User: The target is a DUF3168 domain-containing protein from Geodermatophilaceae, and the binder is a minibinder.

Target sequence: MTVNAIAAATQHVVSRLYASAAVTAHVPAERKRIVQGALPNPEEAEYPLIFVLTYGDPVDTRYNNARRALTEVTVSVRVVMPADDLGPLVPIAVAVDEALDGTRGETATGTVVSCVRISETEMVDRVAGQTVRYLGGRYELLVS
Starting binder sequence: QKKKKDFFKNIFKLMRKLLRHLRYYLKRTKKNPDPPERLESFGPFLKEAVKIFKEFGGFSPKTKKLLKEILKLKKDFQKIIKKVKKKQ

Structure prediction before any mutation:
Amino acid sequence: MTVNAIAAATQHVVSRLYASAAVTAHVPAERKRIVQGALPNPEEAEYPLIFVLTYGDPVDTRYNNARRALTEVTVSVRVVMPADDLGPLVPIAVAVDEALDGTRGETATGTVVSCVRISETEMVDRVAGQTVRYLGGRYELLVS
Amino acid sequence: QKKKKDFFKNIFKLMRKLLRHLRYYLKRTKKNPDPPERLESFGPFLKEAVKIFKEFGGFSPKTKKLLKEILKLKKDFQKIIKKVKKKQ
Repeated sequence: MTVNAIAAATQHVVSRLYASAAVTAHVPAERKRIVQGALPNPEEAEYPLIFVLTYGDPVDTRYNNARRALTEVTVSVRVVMPADDLGPLVPIAVAVDEALDGTRGETATGTVVSCVRISETEMVDRVAGQTVRYLGGRYELLVS
Repeated sequence: QKKKKDFFKNIFKLMRKLLRHLRYYLKRTKKNPDPPERLESFGPFLKEAVKIFKEFGGFSPKTKKLLKEILKLKKDFQKIIKKVKKKQ
């Protein structure tokens, strides 16, 4: 096994976010506020944070002679913080999009040939008496 | 029979996803051209995609249409790369 598309897509996204000065100005790398898979307990969360969720059924296609397969993976990347409106989230979401949209790169478990934002997402939630807002995008990655 | 049918379903989905990404990069490049090396990084991928489409493009009207679309996009990319290199 030489390719793990979910791992490659996740590594690409997280590595680019940590490597971005614009992103880490808001979400410092040493505070580890780029979180994957599950949101922290709201009472213990440090905001703003970036929530990364990778999902979807990868579609592998092998051409004759077992040539290169291409797999599509969707990754949701959202800025999360308590806020009265989206204003504070916008600069961070812009920085995230600049770090991710139109990018490609090598990972330990696959090559990300393309990473494209396919939709914008916005959500509001009430958590422990706080209004918590989410702003970000869904990114479609092609992994080889 | 089921494995062959599933293969064609998967290759069709893959071709549509590839076309979406290529159209995106074409639209983006017309407004704000990427550096030539980033555009050229699609070269090997486009060659492989055209090869796949030519292998399977004759099997149905849907795959024939996809082949025409990818060939058109390839020409459009070649034009844009040429223009970007001329400016630089």

Every structure and every binding change discussed here comes from a prediction model's scoring of the interface; nothing was measured in a lab.

The first candidate carries two substitutions in the binder's second helix, F45D and E55H. Are they expected to be affinity-enhancing or affinity-reducing?

Expert: The model does not settle on a placement for the starting design, so there are no trustworthy contacts to list for Phe45 or Glu55. The pair is expected to be affinity-reducing, and the starting design remains the current lead. The candidate has no reliable placement either. F45D swaps a large, greasy aromatic ring for a small negative charge, which may cost packing, but the two substitutions can't be separated.

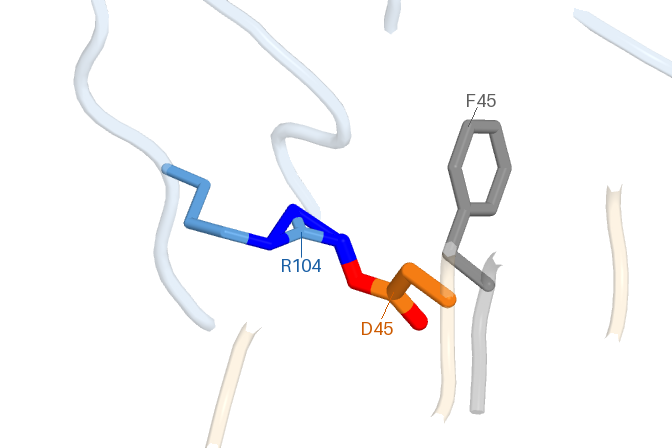
Close-up of F45D, with the old side chain in gray, the new one in orange and the target's Arg104 in blue, the old binder laid onto the new pose. Only one of the repeated predictions is pictured each time, with dashes for its possible hydrogen bonds; only those that persist from model to model count as bonds in the text.

User: Next come H21S in the first helix and E48L in the second. If we make both, do we lose predicted affinity?

Expert: Neither His21 nor Glu48 has a dependable contact in the current lead, which still lacks a settled placement. Yes, predicted affinity falls, and both substitutions are dropped. The new pose is just as uncertain. Serine is polar like histidine but much smaller, and E48L gives up a charge; either change could be responsible.

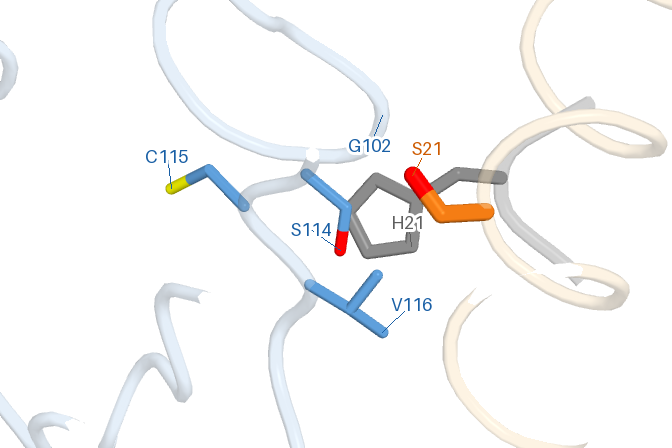
Close-up of H21S beside target residues Gly102, Ser114, Cys115 and Val116, with the old binder laid onto the new pose.

User: Position 21 again, this time alone: H21I. Had the designers chosen it, would the binder be predicted to hold the target more firmly?

Expert: His21 still starts without a contact we can rely on. No, less firmly, according to the predictions, so histidine stays. Ile21 has no reliable placement either. Because this is a single substitution, the loss belongs to it. Isoleucine has bulk but no polarity, while serine had polarity but little bulk, so position 21 may need both.

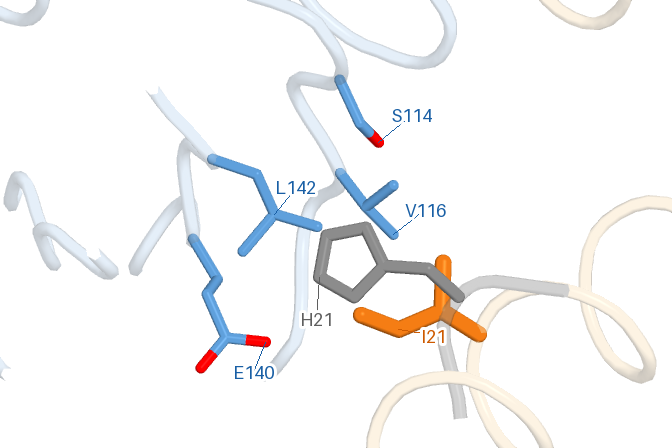
Close-up of H21I beside target residues Ser114, Val116, Glu140 and Leu142.

User: Now R28F in the first helix together with F45K in the second. Is that an upgrade over the current lead for predicted binding?

Expert: Arg28 and Phe45 both lack trustworthy contacts at this stage. No, it's a predicted downgrade, and the current lead is unchanged. The candidate's pose is no clearer. One substitution removes a positive charge and the other puts one where an aromatic ring was. Either could hurt, and the contacts cannot say which does.

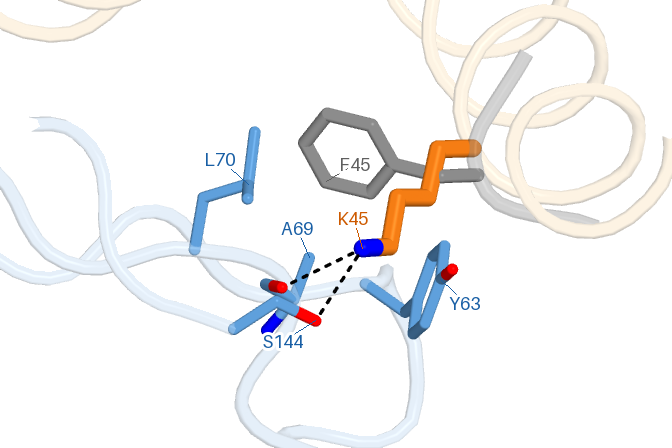
Close-up of F45K beside target residues Tyr63, Ala69, Leu70 and Ser144, with the old binder laid onto the new pose.

User: Tell me whether L14K, in the first helix, and I52L, in the second, affect how the binder is predicted to bind the target.

Expert: For Leu14 and Ile52, too, the current lead offers no firm contacts. The pair does seem to matter: predicted binding weakens, and neither substitution is kept. There is still no settled placement. I52L exchanges one greasy side chain for another of the same size, whereas L14K introduces a charge, so L14K is the likelier culprit, though that is only an inference.

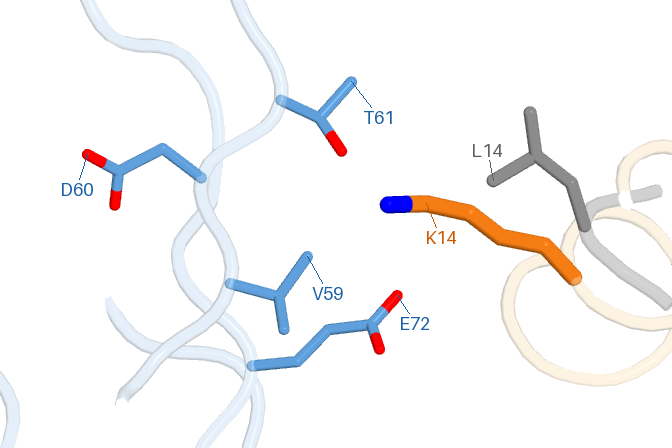
Close-up of L14K beside target residues Val59, Asp60, Thr61 and Glu72, with the old binder laid onto the new pose.

User: How would you describe the impact on predicted binding of two tryptophans, N10W in the first helix and E55W in the second?

Expert: Asn10 and Glu55 have no dependable contacts to begin with. The impact is negative, most likely, and the current lead stands. The tryptophans don't bring a reliable pose with them. Both replace polar side chains with very large aromatic ones, and extra greasy bulk by itself does not seem to help here.

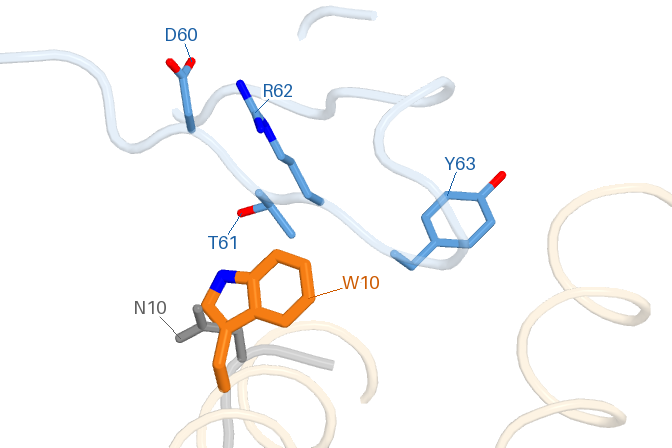
Close-up of N10W beside target residues Asp60, Thr61, Arg62 and Tyr63, with the old binder laid onto the new pose.

User: The next candidate has Y25F in the first helix and P44E in the second. Expected to be affinity-enhancing or affinity-reducing?

Expert: Tyr25 and Pro44 start, like the others, without a settled placement. The pair is expected to be enhancing, so both substitutions are carried forward in a new current lead. Now there are contacts to read: Phe25 rests against the target's Gly102, and Glu44 lies at the edge of the target's Arg104. Phe25 lacks tyrosine's hydroxyl, and glutamate suits a helix better than proline does. Either may help, but nothing here separates them.

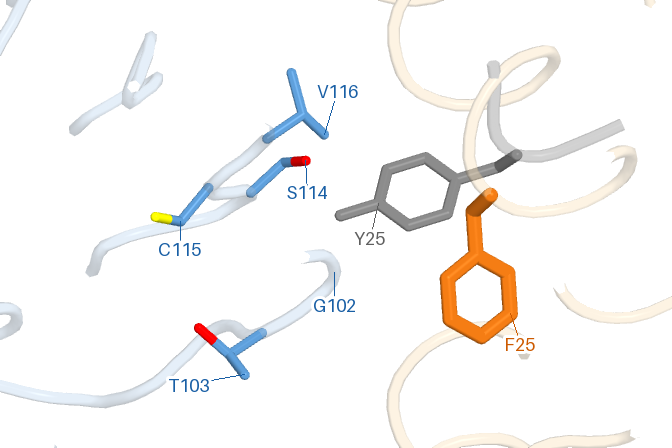
Close-up of Y25F beside target residues Gly102, Thr103, Ser114, Cys115 and Val116.

User: From that lead, if we make K17G in the first helix and I52E in the second, do we lose predicted affinity?

Expert: In the current lead, Lys17 lies against the target's Glu72 and forms a salt bridge with it, while Ile52 makes only slight contact with the target's Tyr63. Yes, predicted affinity falls, and Lys17 and Ile52 stay. The settled placement disappears as well. Glycine has no side chain with which to answer Glu72, which is a plausible reason, though I52E may contribute.

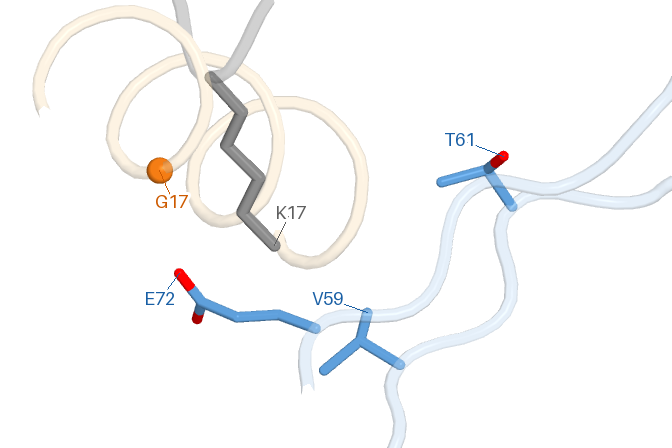
Close-up of K17G beside target residues Val59, Thr61 and Glu72.

User: What about L14A and K17E, both in the first helix? Would the binder be predicted to hold on more firmly?

Expert: Leu14 nestles against Thr61, Tyr63 and Leu70 of the target, and Lys17 has its salt bridge to the target's Glu72. No, less firmly, by the predictions, and the current lead is kept. The placement is lost again. Alanine is too small to fill leucine's space, and Glu17 would bring a negative charge towards another negative charge. Both probably hurt, in proportions we can't tell.

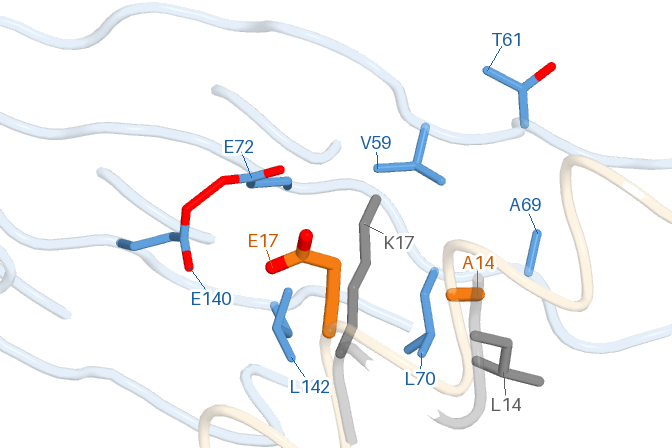
Close-up of L14A and K17E beside target residues Val59, Thr61, Ala69, Leu70, Glu72, Glu140 and Leu142.

User: Now a single substitution in the second helix, S41N. Is it an upgrade over the current lead for predicted binding?

Expert: Ser41 sits against the target's Arg104 and hydrogen-bonds to it through both its backbone and its side chain. Yes, it's a predicted upgrade, and a large one, so S41N joins Y25F and P44E in the current lead. Asn41's side chain now hydrogen-bonds to the backbone of the target's Gly102 while still lying against Arg104. Elsewhere, the binder's His21, Tyr24 and Phe25 gain contact with the target's Leu141, Ile118 and Val116, respectively. Lys17 loses its salt bridge to Glu72, and Tyr24 lets go of Asp101. Asparagine's longer, polar side chain may favor this greasier arrangement.

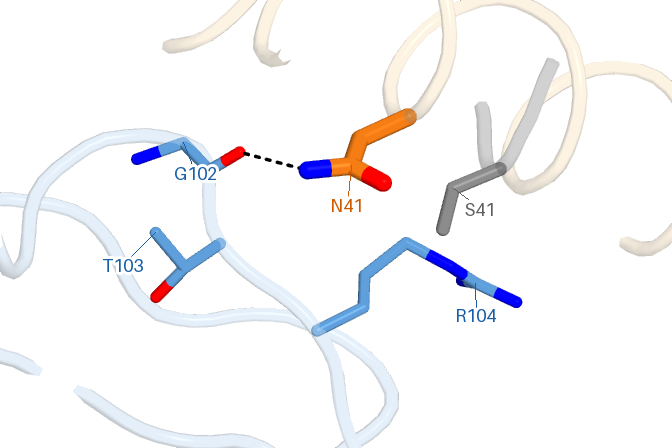
Close-up of S41N beside target residues Gly102, Thr103 and Arg104.

User: Tell me whether F7I in the first helix and R38N in the second affect how the binder is predicted to bind.

Expert: Phe7 has no lasting contact with the target in the current lead, while Arg38 lies against the target's Gly102. They seem to matter a great deal: predicted binding weakens sharply, and both are rejected. Neither Ile7 nor Asn38 keeps a lasting contact. The binder's Phe25 picks up the target's Thr103 and Ser114, but His21 loses Leu141 and Phe45 loses Arg104. Asparagine is shorter than arginine and uncharged, which may explain part of the loss; F7I could also play a part.

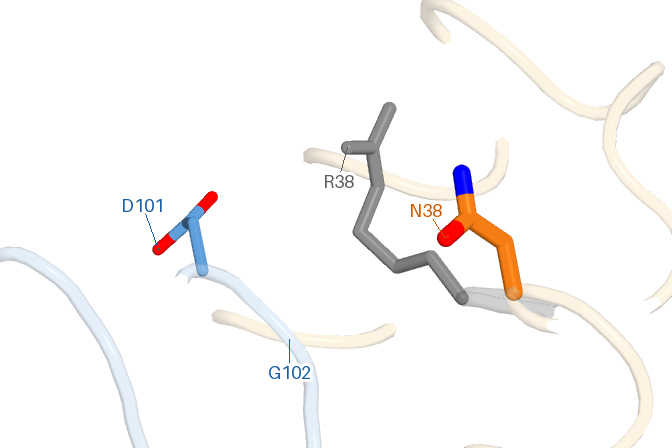
Close-up of R38N beside target residues Asp101 and Gly102.

User: How would you describe the impact on predicted binding of L14W in the first helix with F45W in the second?

Expert: Leu14 packs against the target's Leu70, and Phe45 against its Arg104, Val113 and Ser114. The impact is strongly negative, most likely, so both original residues remain. The model no longer finds a settled placement. Tryptophan is greasy too, so size is the likelier problem: it may be too bulky for one or both of these spots.

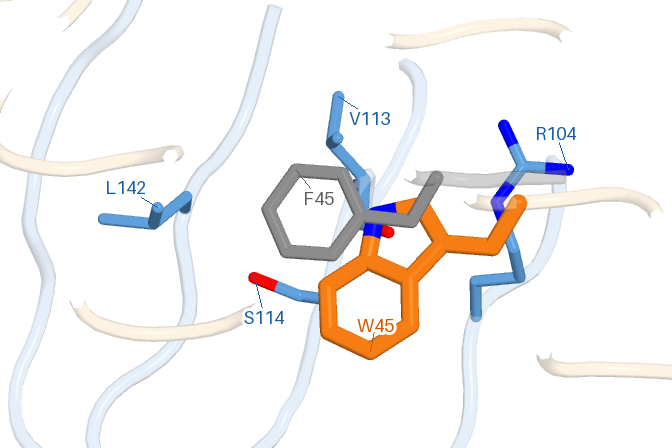
Close-up of F45W beside target residues Arg104, Val113, Ser114 and Leu142.

User: Then L18A alone, in the first helix. Expected to be affinity-enhancing or affinity-reducing?

Expert: Leu18 packs against the target's Leu70. The substitution is expected to be strongly reducing, and leucine stays. Ala18 only grazes Leu70 and Leu142 of the target. The binder's Lys17 regains its salt bridge to Glu72, and Arg38 hydrogen-bonds to the backbones of Glu98 and Asp101, yet Tyr24 loses Ile118 and Phe45 loses Arg104. The likely reason is alanine's small size, and the new polar contacts do not make up for it.

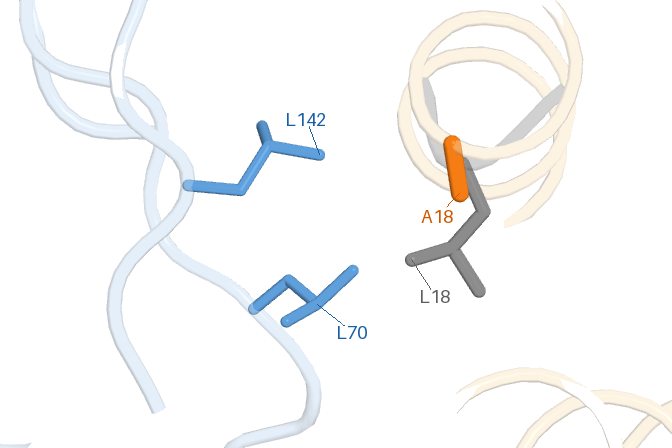
Close-up of L18A beside target residues Leu70 and Leu142.

User: If we make R20K in the first helix and E40N in the second, do we lose predicted affinity?

Expert: Arg20 forms salt bridges with the target's Glu72 and Glu140, while Glu40 has no lasting contact with the target. No, we gain predicted affinity, and both substitutions are carried forward, joining Y25F, P44E and S41N. Lys20 keeps the salt bridge to Glu140 but not the one to Glu72, and Asn40 still has no lasting contact. The contacts listed don't explain the gain, and the two substitutions cannot be told apart.

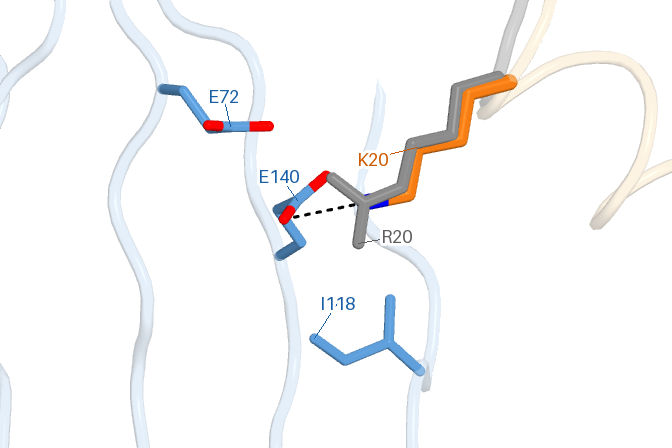
Close-up of R20K beside target residues Glu72, Ile118 and Glu140.

User: Had the designers chosen N10L in the first helix and R38T in the second, would the binder be predicted to hold on more firmly?

Expert: Asn10 lightly brushes the target's Thr61 and Arg62, and Arg38 forms a salt bridge with the target's Asp101. No, far less firmly, in the model's view, and the current lead is unchanged. The settled placement is gone. Threonine carries no charge to pair with Asp101, which probably matters, although N10L may add to the damage.

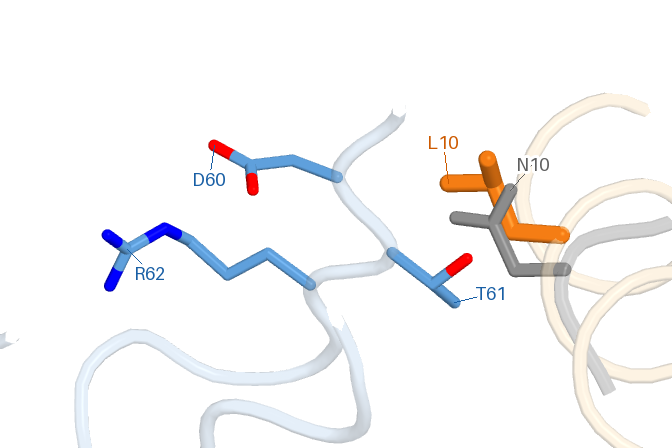
Close-up of N10L beside target residues Asp60, Thr61 and Arg62.

User: And F25L in the first helix with E44S in the second: an upgrade over the current lead for predicted binding?

Expert: Phe25 packs against Gly102 and Val116 of the target, while Glu44 has only a marginal contact with its Arg104. No, it's a predicted downgrade, and a large one. Leu25 keeps Val116 but loses Gly102, though Ser44 now sits against Arg104. Elsewhere, the binder's Lys17 reaches Leu142 and Tyr24 hydrogen-bonds to Asp101, while Lys20 loses its salt bridge to Glu140, His21 loses Leu141 and Tyr24 loses Ile118. Leucine lacks phenylalanine's aromatic ring, which may be why the local packing shrinks, but E44S came along with it.

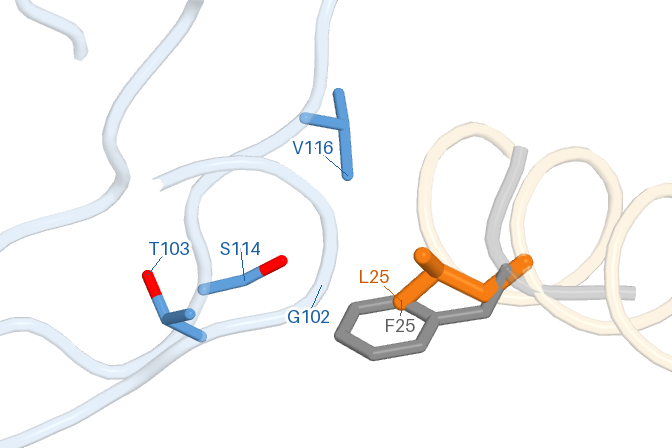
Close-up of F25L beside target residues Gly102, Thr103, Ser114 and Val116.

User: Which candidate leads overall?

Expert: The one that added R20K and E40N. With Y25F, P44E and S41N, it differs from the starting design at five positions, and it is predicted to bind far better.

Final binder sequence: QKKKKDFFKNIFKLMRKLLKHLRYFLKRTKKNPDPPERLNNFGEFLKEAVKIFKEFGGFSPKTKKLLKEILKLKKDFQKIIKKVKKKQ

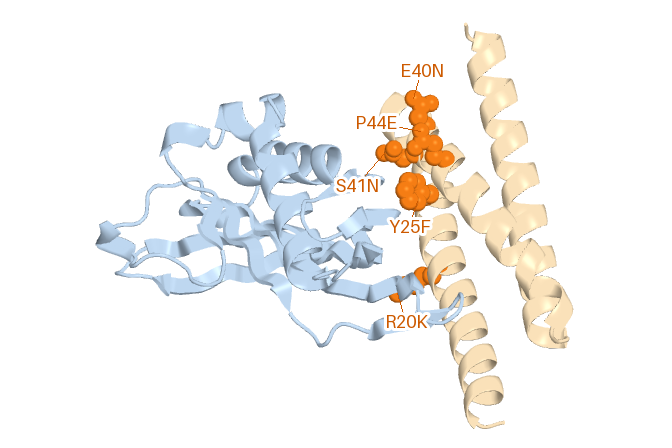
The whole final complex, with the target in pale blue, the binder in pale orange and the side chains that differ from the start as orange spheres.

User: So what does this target want from a binder?

Expert: The predictions favor a greasy stripe along the first helix, framed by well-placed charges. In the final model, Phe7, Ile11 and Leu14 gather around the target's Tyr63, and Leu14 and Leu18 cover Leu70. Leucine looks best at 18, where alanine alone is costly. It also looks best at 14, where lysine, alanine and tryptophan all coincide with losses, though always alongside another substitution.

Position 21 favors histidine, which hydrogen-bonds to the target's Ser114 and Glu140 and packs among their neighbors; serine and isoleucine both fare worse. Position 25 favors phenylalanine, against Gly102 and Val116. Position 45 does too, against Arg104, Val113 and Ser114: aspartate, lysine and tryptophan all do worse there, again in pairs.

Charges should oppose the target's own. Lys20 pairs with Glu140, Arg28 with Asp97 and Asp101, Arg38 with Asp101, Glu37 with Arg16, and Glu48 with Arg104. Arginine at 38 has the most support, since asparagine and threonine both accompany large losses. At 41, asparagine is the clearest gain, reaching the backbone of Gly102.

What to avoid, then, is a charge or a shrunken side chain in the greasy stripe, tryptophan where leucine or phenylalanine already fits, and the loss of positive charge near Asp101. Ile11, Glu37 and Phe56, which also touches Tyr63, were never varied, so their importance is inferred from contacts alone.